A lysine on a surface loop of the target, a KTSC domain-containing protein, sits amid a cluster of side chains from the starting antibody Fv, two of them acidic. Nearby, a target helix offers aromatic rings and a strand offers backbone hydrogen bonds. All structures and outcomes here are computed, not measured.

Target sequence: MNRQTVNSSNIVSIGYNPINRILEIEFKNGVYQYNGISSEIYEKLMNSPSKGKFFYSFIRDKYITKKIV

Starting binder: VH: QVHLVQSGSELKKPGASVKVSCKASGYTIKDQDIKWVRQAPGQGLEWMGWIYEGDDLIAYAQGFTGRFVFSLDTSVDTAFLEISSLKTEDTGIYYCATSVSDYDEETGEYGHIRSVWGRGTLVTVSS VL: QSVLTQPPSASGTPGQSVNISCSGSSSNVGLDGVYWYQQLPGTAPKLLIYRDDERISGVPDRFSGSKSDTSASLAISGLRSEDEADYYCATDSLDELHKLFGGGTKLTVL

In silico complex, binder last:
């Protein structure tokens, strides 16, 4: 999955596949996939002034999550 | 096993300060957010906000952006809530909480959420 | 202003079923997952339902959740006296970047 680099202290890059609704996030310590993310949530994440706060408020522990790296 | 152990009840006068502690055991507090929830006597649950050390992230809900301060001491795996300039309407039970997802090493998936709550700290503010 | 509305009380007899409603909006209930908490008297809240309809491990299958466009429901079948508690719905408000709790529903088992 192609990811784009973002400005965050913990998140390195973010990618999204709208067909299978998988959000992929590279952290400093690993890469994780979140299943079932809507395009609206992805757009709000990418437009958030703090992607870390958005992640911990709305994504973490809300979706089936797989560590891939 | 993951546990959150909160400090004991507090009785304070208006204008004082209080600092409630929330000690984590069975995991490293650095890797999890700590959420704070207030419950006034006979009332429902109020979301106060959360703190996560990994990105120096703190979020306060509306109404909790002034006199309420969250902090962490990762050397002792303890989160703190400090309330300054106490008012009688600050009386209530203050809970800390976190969520833990179980990891399955065979599938590489985080599946089942466990919600972990402290027992609450009663703060009573009266003249 | 984002508000989750629950009936203040509900009741049923042992063995029957009850539904507890949670009314919100398309911008919270319709966009995000709804959580259900049980608070037994004198105890901390306990998460029962995660993301609309997923039971937390150890929660009996007589507890179930469902959701429509702007509302959610917690169904409790086979009511038992130990189900007497306060029940809260919760969801995230994407517009406010924080969680919302419903006002709570006191369930009485007669």
């Amino acid at each position: 999955m192609n990811r784009q680099t973002v400005n965050s202290s913990n998140i390195v890059s973010i990618g999204y596949n709208p067909i299978n609704r998988i959000l992929e996030i590279e952290f400093k310590n690993g890469v994780y996939q979140y299943n079932g993310i809507s395009s609206e949530i992805y757009e709000k994440l990418m437009n958030s002034p703090s992607k870390g706060k958005f992640f911990y408020s709305f994504i973490r522990d809300k979706y089936i999550t797989k560590k891939i790296v | 096993q993951v546990h959150l152990v909160q400090s004991g009840s507090e009785l304070k006068k208006p204008g004082a300060s209080v600092k409630v502690s929330c000690k984590a055991s069975g995991y490293t507090i650095k890797d999890q957010d700590i959420k704070w929830v207030r419950q006034a006597p006979g009332q429902g649950l109020e979301w106060m906000g959360w703190i996560y050390e990994g990105d120096d992230l703190i979020a306060y809900a509306q109404g909790f952006t002034g006199r309420f301060v969250f902090s962490l001491d990762t050397s002792v795996d303890t989160a703190f809530l400090e309330i300054s300039s106490l008012k009688t309407e600050d009386t209530g039970i203050y809970y800390c909480a976190t969520s833990v997802s179980d990891y399955d090493e065979e599938t590489g998936e985080y599946g089942h959420i466990r919600s972990v709550w402290g027992r609450g700290t009663l703060v009573t503010v009266s003249s | 202003q984002s508000v989750l509305t629950q009936p203040p009380s509900a009741s049923g007899t042992p063995g029957q079923s009850v539904n507890i409603s949670c009314s919100g909006s398309s911008s919270n209930v319709g966009l995000d997952g709804v959580y259900w908490y049980q608070q037994l008297p004198g105890t901390a809240p306990k998460l029962l339902i995660y993301r609309d309809d997923e039971r937390i491990s150890g929660v009996p299958d007589r507890f179930s959740g469902s959701k429509s466009d702007t509302s959610a429901s917690l169904a409790i079948s086979g009511l038992r006296s130990e189900d007497e508690a306060d029940y809260y719905c919760a969801t995230d408000s994407l517009d406010e970047l924080h969680k919302l709790f419903g006002g709570g529903t006191k369930l009485t088992v007669l």

Numbering runs sequentially along each chain. Binder residues are marked heavy-chain or light-chain, and unmarked residues are the target's. Each variant is compared with the parent, the best design so far.

## Variant 1

Heavy-chain Ile113 rests on Asp61, light-chain Tyr35 on Lys62, and light-chain Ser93 grazes Phe58. Is heavy-chain I113S with light-chain Y35I/S93T deleterious to binding?

Prediction: Yes, deleterious. No reliable pose emerges. Shrinking two side chains that support the target's loop may be responsible, but no change is tested alone.

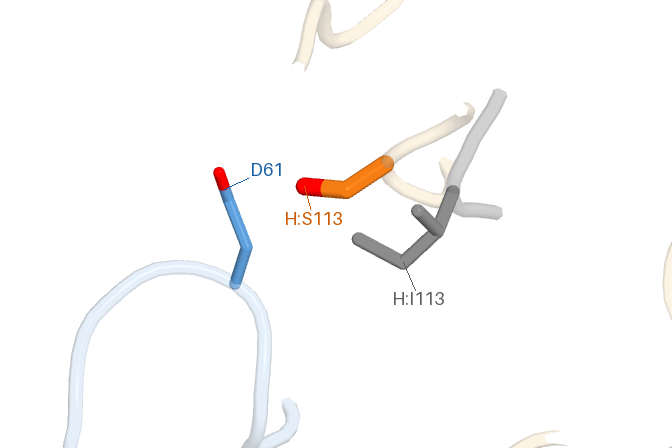
Heavy-chain I113S overlaid on the parent's pose near Asp61, with the old side chain gray, the new one orange and the target blue. Here and below, any dashes link polar atoms that lie close in one sampled model; a bond that most other predictions lack is treated as absent in the text.

## Variant 2

Heavy-chain Asp31 hydrogen-bonds to Arg60 through its backbone. Could you say whether the binder attaches better after D31H?

Prediction: No, about as before. Histidine keeps the bond, which probably depends little on the side chain. The parent stays.

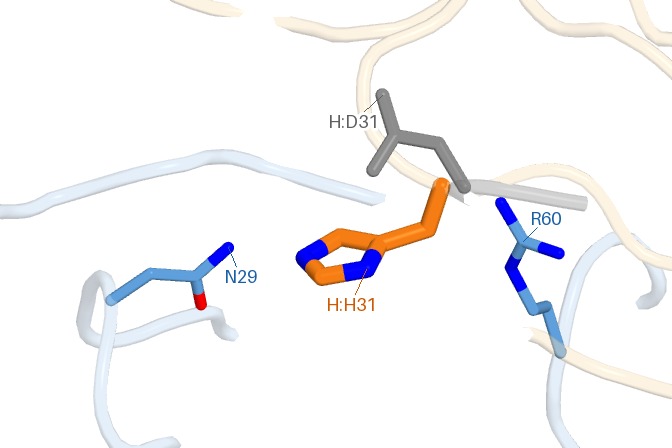
Heavy-chain D31H with target Asn29 and Arg60.

## Variant 3

Heavy-chain Asp33 forms a salt bridge with Arg60 but lies near the like-charged Asp61, while heavy-chain Glu109 lies against Lys66. Does D33Q/E109I strengthen or weaken the complex?

Prediction: It strengthens it greatly, and this becomes the parent. Heavy-chain Gln33 leans on Tyr56 and hydrogen-bonds to its backbone, heavy-chain Ile109 still meets Lys66, and light-chain Lys99 gains a bond to the Ser57 backbone. Relieving repulsion may outweigh the lost salt bridge, though either change could contribute.

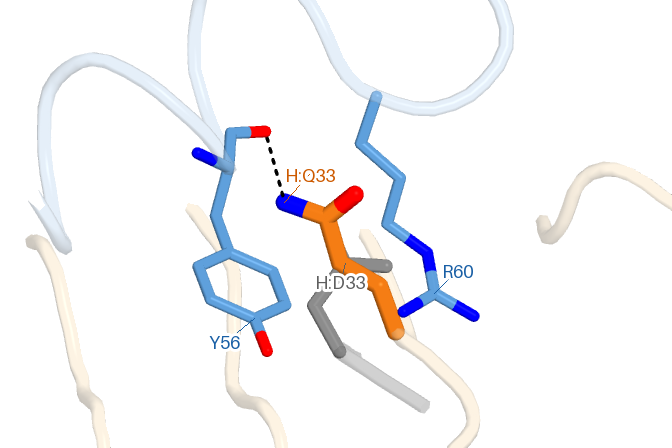
Heavy-chain D33Q with target Tyr56 and Arg60.

## Variant 4

Heavy-chain Tyr52 touches Tyr56, heavy-chain Tyr103 touches Lys67, and light-chain Asp32 pairs with Lys62. Judge heavy-chain Y52W/Y103D with light-chain D32W: does binding drop?

Prediction: Yes, it drops sharply, and the pose becomes uncertain. Crowding by the tryptophans, a lost ring or the lost salt bridge could each be the cause.

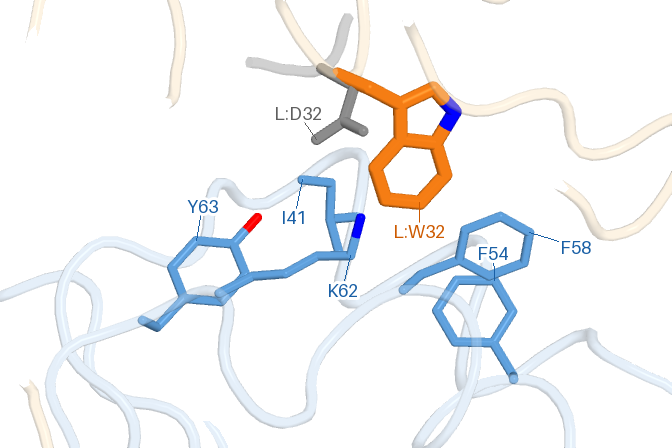
Light-chain D32W with target Phe58, Lys62 and Tyr63.

## Variant 5

Heavy-chain Trp50 lies against Lys53 and Tyr56 and hydrogen-bonds to Ser57. Light-chain Asp92 contacts Phe58 and pairs with Lys62, while light-chain His98 skims Phe58. Is heavy-chain W50Y with light-chain D92I/H98F worse at binding than the parent?

Prediction: Yes, far worse, with no dependable pose. Lysine's positive charge loses a partner and the helix faces a smaller ring, but their effects cannot be separated.

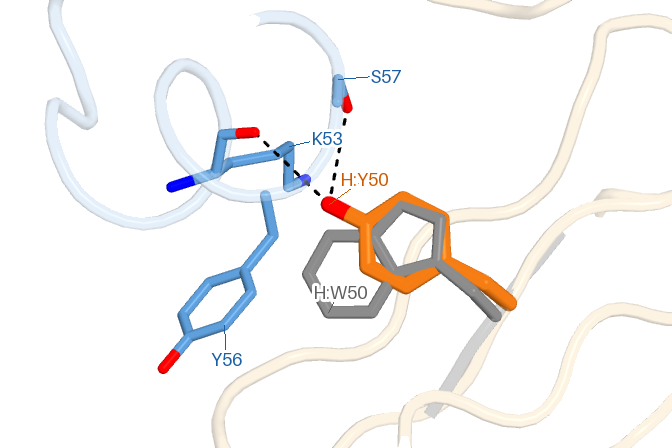
Heavy-chain W50Y with target Lys53, Tyr56 and Ser57.

## Variant 6

Heavy-chain Asp55 hydrogen-bonds to Asn10 and Tyr56. Is D55A deleterious to binding?

Prediction: No, it is neutral, and the parent stays. Alanine touches Tyr56 and makes a backbone hydrogen bond with Asn10, so the carboxylate seems dispensable.

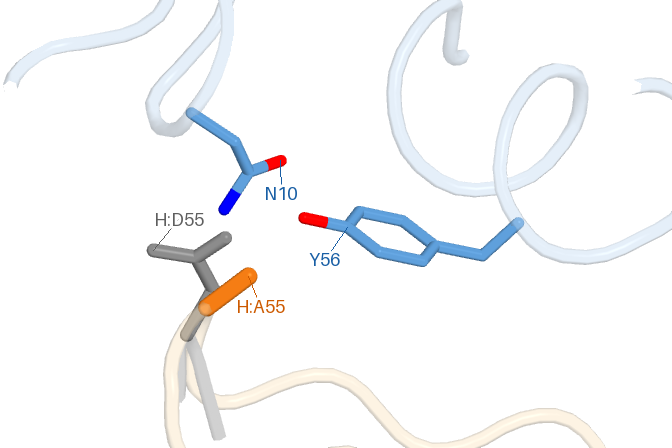
Heavy-chain D55A with target Asn10 and Tyr56.

## Variant 7

Light-chain Leu31 rests on Glu40, and light-chain Leu94 on Ile41, Lys44 and Phe58. Does the binder attach better after L31Q/L94M?

Prediction: No, it attaches less well. Methionine adds Phe54 to its contacts, but glutamine only brushes Lys44. Light-chain Asp32 and Tyr35 lose Lys62, and light-chain Asp95 loses its salt bridge to Lys44, suggesting that the pair unsettles neighboring contacts.

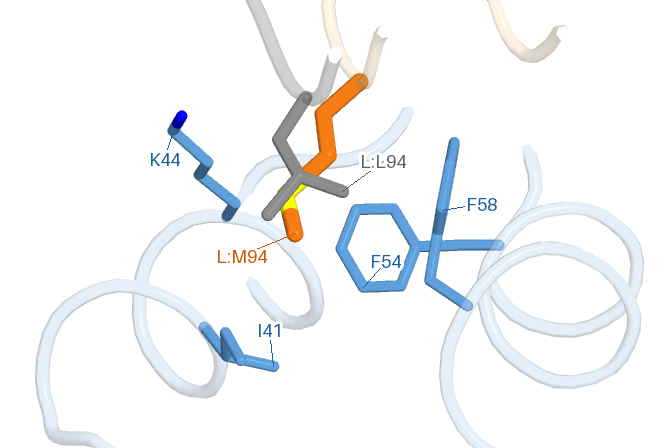
Light-chain L94M with target Ile41, Lys44, Phe54 and Phe58.

## Variant 8

Heavy-chain Trp50 spans Lys53, Tyr56 and Ser57. Does W50S strengthen or weaken the complex?

Prediction: It weakens it. Serine makes no lasting contact, and heavy-chain Asp55 and Ile113 lose contacts too, although heavy-chain Tyr52 gains a bond to Arg60. The broad indole ring probably fills space that serine cannot.

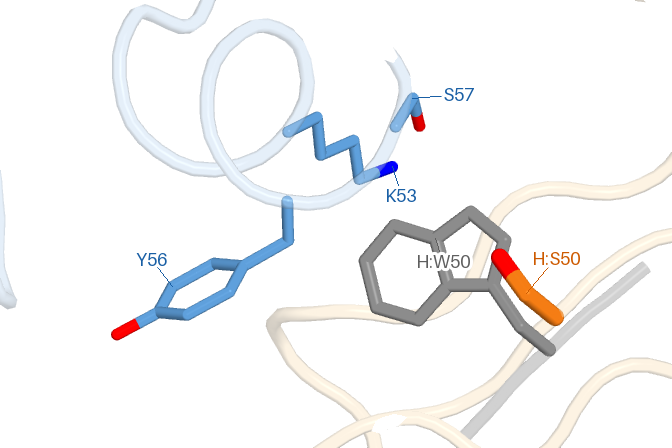
Heavy-chain W50S with target Lys53, Tyr56 and Ser57.

## Variant 9

Heavy-chain Leu57 and Trp50 both press on Tyr56. Judge heavy-chain W50V/L57M: does binding drop?

Prediction: Yes, it drops. Methionine reaches Gly52 as well as Tyr56, but valine hardly reaches Ser57. Together with W50S, this suggests that the position needs size, and that a small hydrophobic group is insufficient.

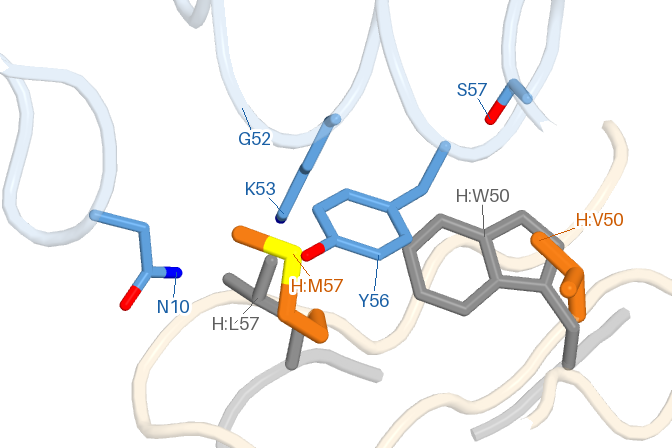
Heavy-chain W50V/L57M with target Gly52, Lys53, Tyr56 and Ser57.

## Variant 10

Light-chain Gly33 has no consistent contact with the target. Is G33Y worse at binding than the parent?

Prediction: No, it is better, and it becomes the parent. The ring settles against Lys62 and Tyr63, plausibly filling an empty space with a surface suited to lysine's long hydrocarbon stem. Heavy-chain Tyr52 and Ser101 gain bonds to Arg60 and Asp61 respectively, while light-chain Leu94 loses Lys44 and Phe58.

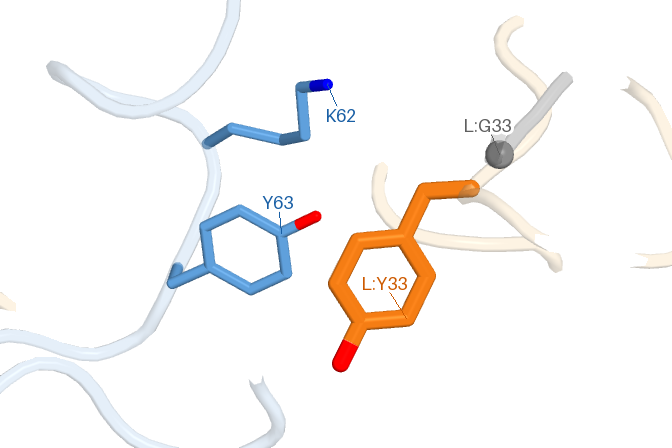
Light-chain G33Y with target Lys62 and Tyr63.

## Variant 11

Heavy-chain Ser99 grazes Asp61. Light-chain Arg51 hydrogen-bonds to the Lys62 backbone and lies along Tyr63 and Ile64. Is heavy-chain S99I with light-chain R51L deleterious to binding?

Prediction: Yes, severely, and no credible pose remains. Leucine's side chain cannot donate a hydrogen bond, and isoleucine may crowd Asp61. Either could account for the loss.

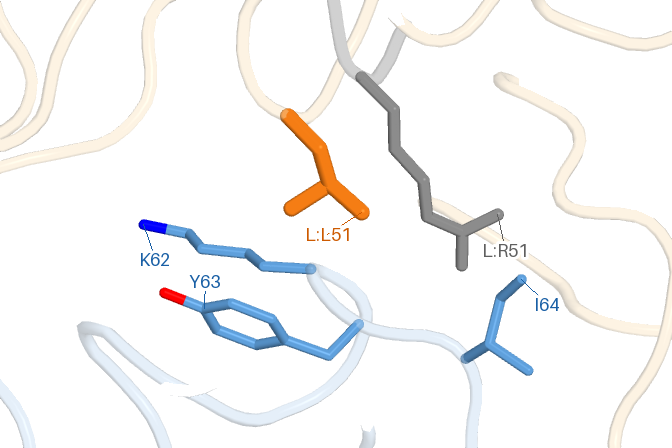
Light-chain R51L with target Lys62, Tyr63 and Ile64.

## Variant 12

Heavy-chain Gln33 touches Tyr56 and hydrogen-bonds to its backbone. Could you say whether the binder attaches better after Q33E?

Prediction: No, it attaches less well. Glutamate only skims Tyr56 and Arg60, and heavy-chain Tyr52 loses its Arg60 bond. The two side chains are similar in shape, so the likely cause is trading an amide donor for a negative charge near Asp61.

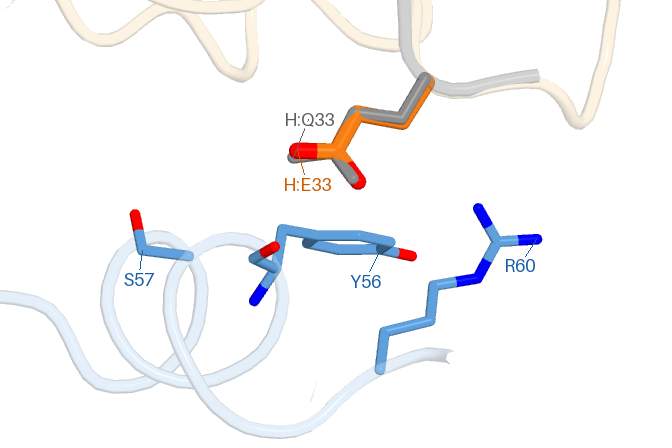
Heavy-chain Q33E with target Tyr56, Ser57 and Arg60.

## Variant 13

Heavy-chain Tyr52 lies against Tyr56 and Arg60, hydrogen-bonding to the latter. Heavy-chain Asp55 and Gly111 have no persistent contacts in this parent. Does Y52F/D55A/G111Y strengthen or weaken the complex?

Prediction: It strengthens it, and all three changes carry forward. Phenylalanine keeps both ring contacts, alanine meets Asn10 and Tyr56, and heavy-chain Leu57 gains Gly52 and Lys53. The new tyrosine finds no steady partner, and hydrogen bonds to Arg60 and Asp61 disappear. Closer packing on the helix may explain the gain, but no single change can be credited, and D55A alone is neutral in an earlier parent.

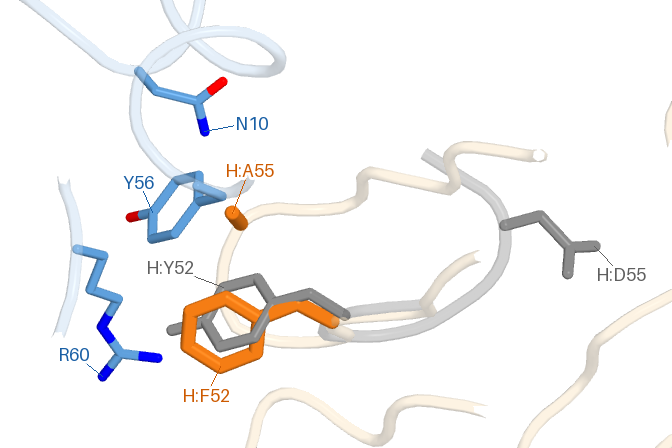
Heavy-chain Y52F/D55A with target Asn10, Tyr56 and Arg60.

## Variant 14

Heavy-chain Gln33 bonds to the Tyr56 backbone, and heavy-chain Phe52 rests on Tyr56 and Arg60. Judge Q33K/F52Y: does binding drop?

Prediction: Yes, it drops. Lysine keeps the backbone bond, and tyrosine exchanges packing on Arg60 for a hydrogen bond. The contacts do not clearly explain the decline, though a positive charge near Arg60 may be unfavorable.

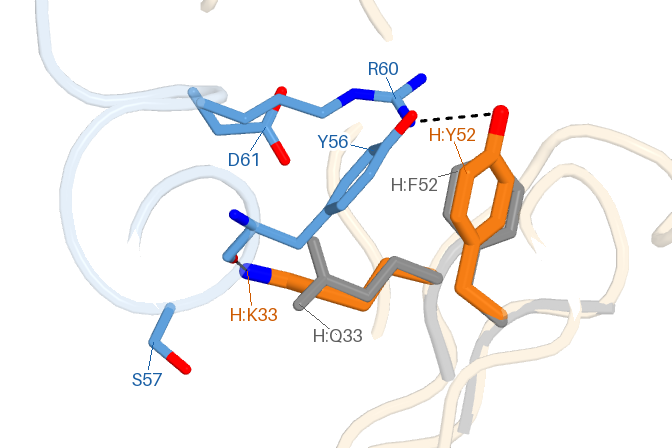
Heavy-chain Q33K/F52Y with target Tyr56, Ser57, Arg60 and Asp61.

## Variant 15

Heavy-chain Phe52 touches Tyr56 and Arg60, heavy-chain Val100 has no stable contact, and heavy-chain Gly108 pairs backbone to backbone with Lys67. Is F52Y/V100Y/G108D worse at binding than the parent?

Prediction: Yes, far worse. Heavy-chain Tyr52 bonds to Arg60, heavy-chain Asp108 keeps Lys67, and heavy-chain Tyr100 grazes Asp61. However, the pose shifts, breaking bonds from heavy-chain Ala55 to Asn10 and light-chain Arg51 to Tyr63. Added bulk in CDR-H3 may displace the binder, but the cause is not isolated.

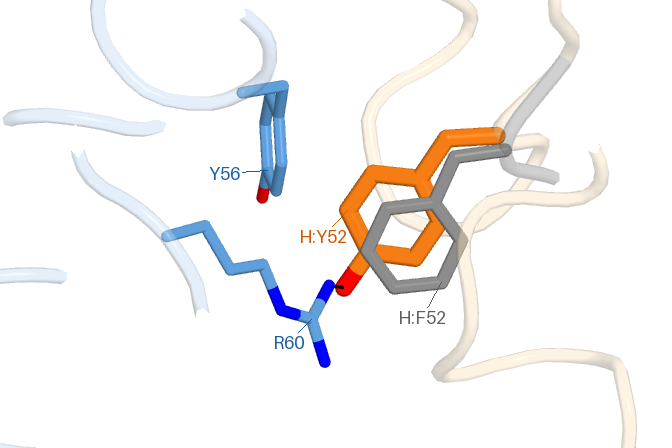
Heavy-chain F52Y with target Tyr56 and Arg60.

## What the target wants

The best design is variant 13, which carries heavy-chain D33Q/Y52F/D55A/E109I/G111Y and light-chain G33Y. It is predicted to bind far better than the start, with a confidently modelled interface.

Final sequence: VH: QVHLVQSGSELKKPGASVKVSCKASGYTIKDQQIKWVRQAPGQGLEWMGWIFEGADLIAYAQGFTGRFVFSLDTSVDTAFLEISSLKTEDTGIYYCATSVSDYDEETGIYYHIRSVWGRGTLVTVSS VL: QSVLTQPPSASGTPGQSVNISCSGSSSNVGLDYVYWYQQLPGTAPKLLIYRDDERISGVPDRFSGSKSDTSASLAISGLRSEDEADYYCATDSLDELHKLFGGGTKLTVL

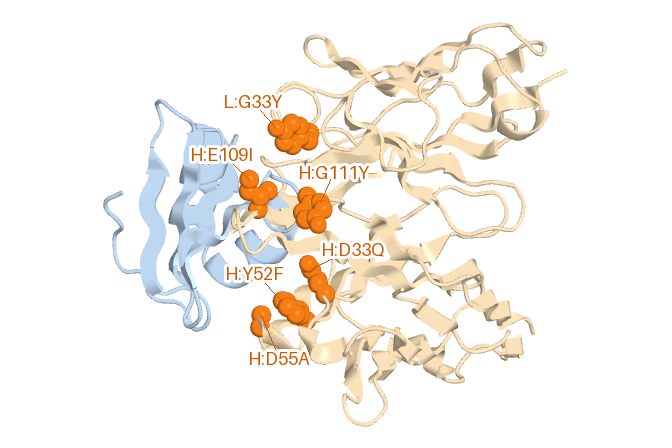
The final complex, with the target pale blue, the binder pale orange and side chains that differ from the start as orange spheres.

On the helix around Tyr56, the predictions favor a large aromatic at heavy-chain 50 and a neutral hydrogen-bond donor at heavy-chain 33. Heavy-chain Phe52, Ala55 and Leu57 complete a mostly nonpolar surface there.

Around Lys62, they favor both charge pairing and ring packing: light-chain Asp32 and Asp92 supply salt bridges, Tyr33 and Tyr35 of the same chain lie against the lysine, and light-chain Arg51 bonds to the loop's backbone. Of these, only light-chain Tyr33 is tested alone. Along the target strand, heavy-chain Gly108 and Tyr110 make backbone bonds to Lys67 and Thr65, with heavy-chain Ile109 against Lys66.

The predictions argue against small side chains at heavy-chain 50, charge at heavy-chain 33 and, less certainly, removing the partners of Lys62 or restoring the hydroxyl at heavy-chain 52. Heavy-chain 31 and 55, which can bond through their backbones, appear more tolerant of change.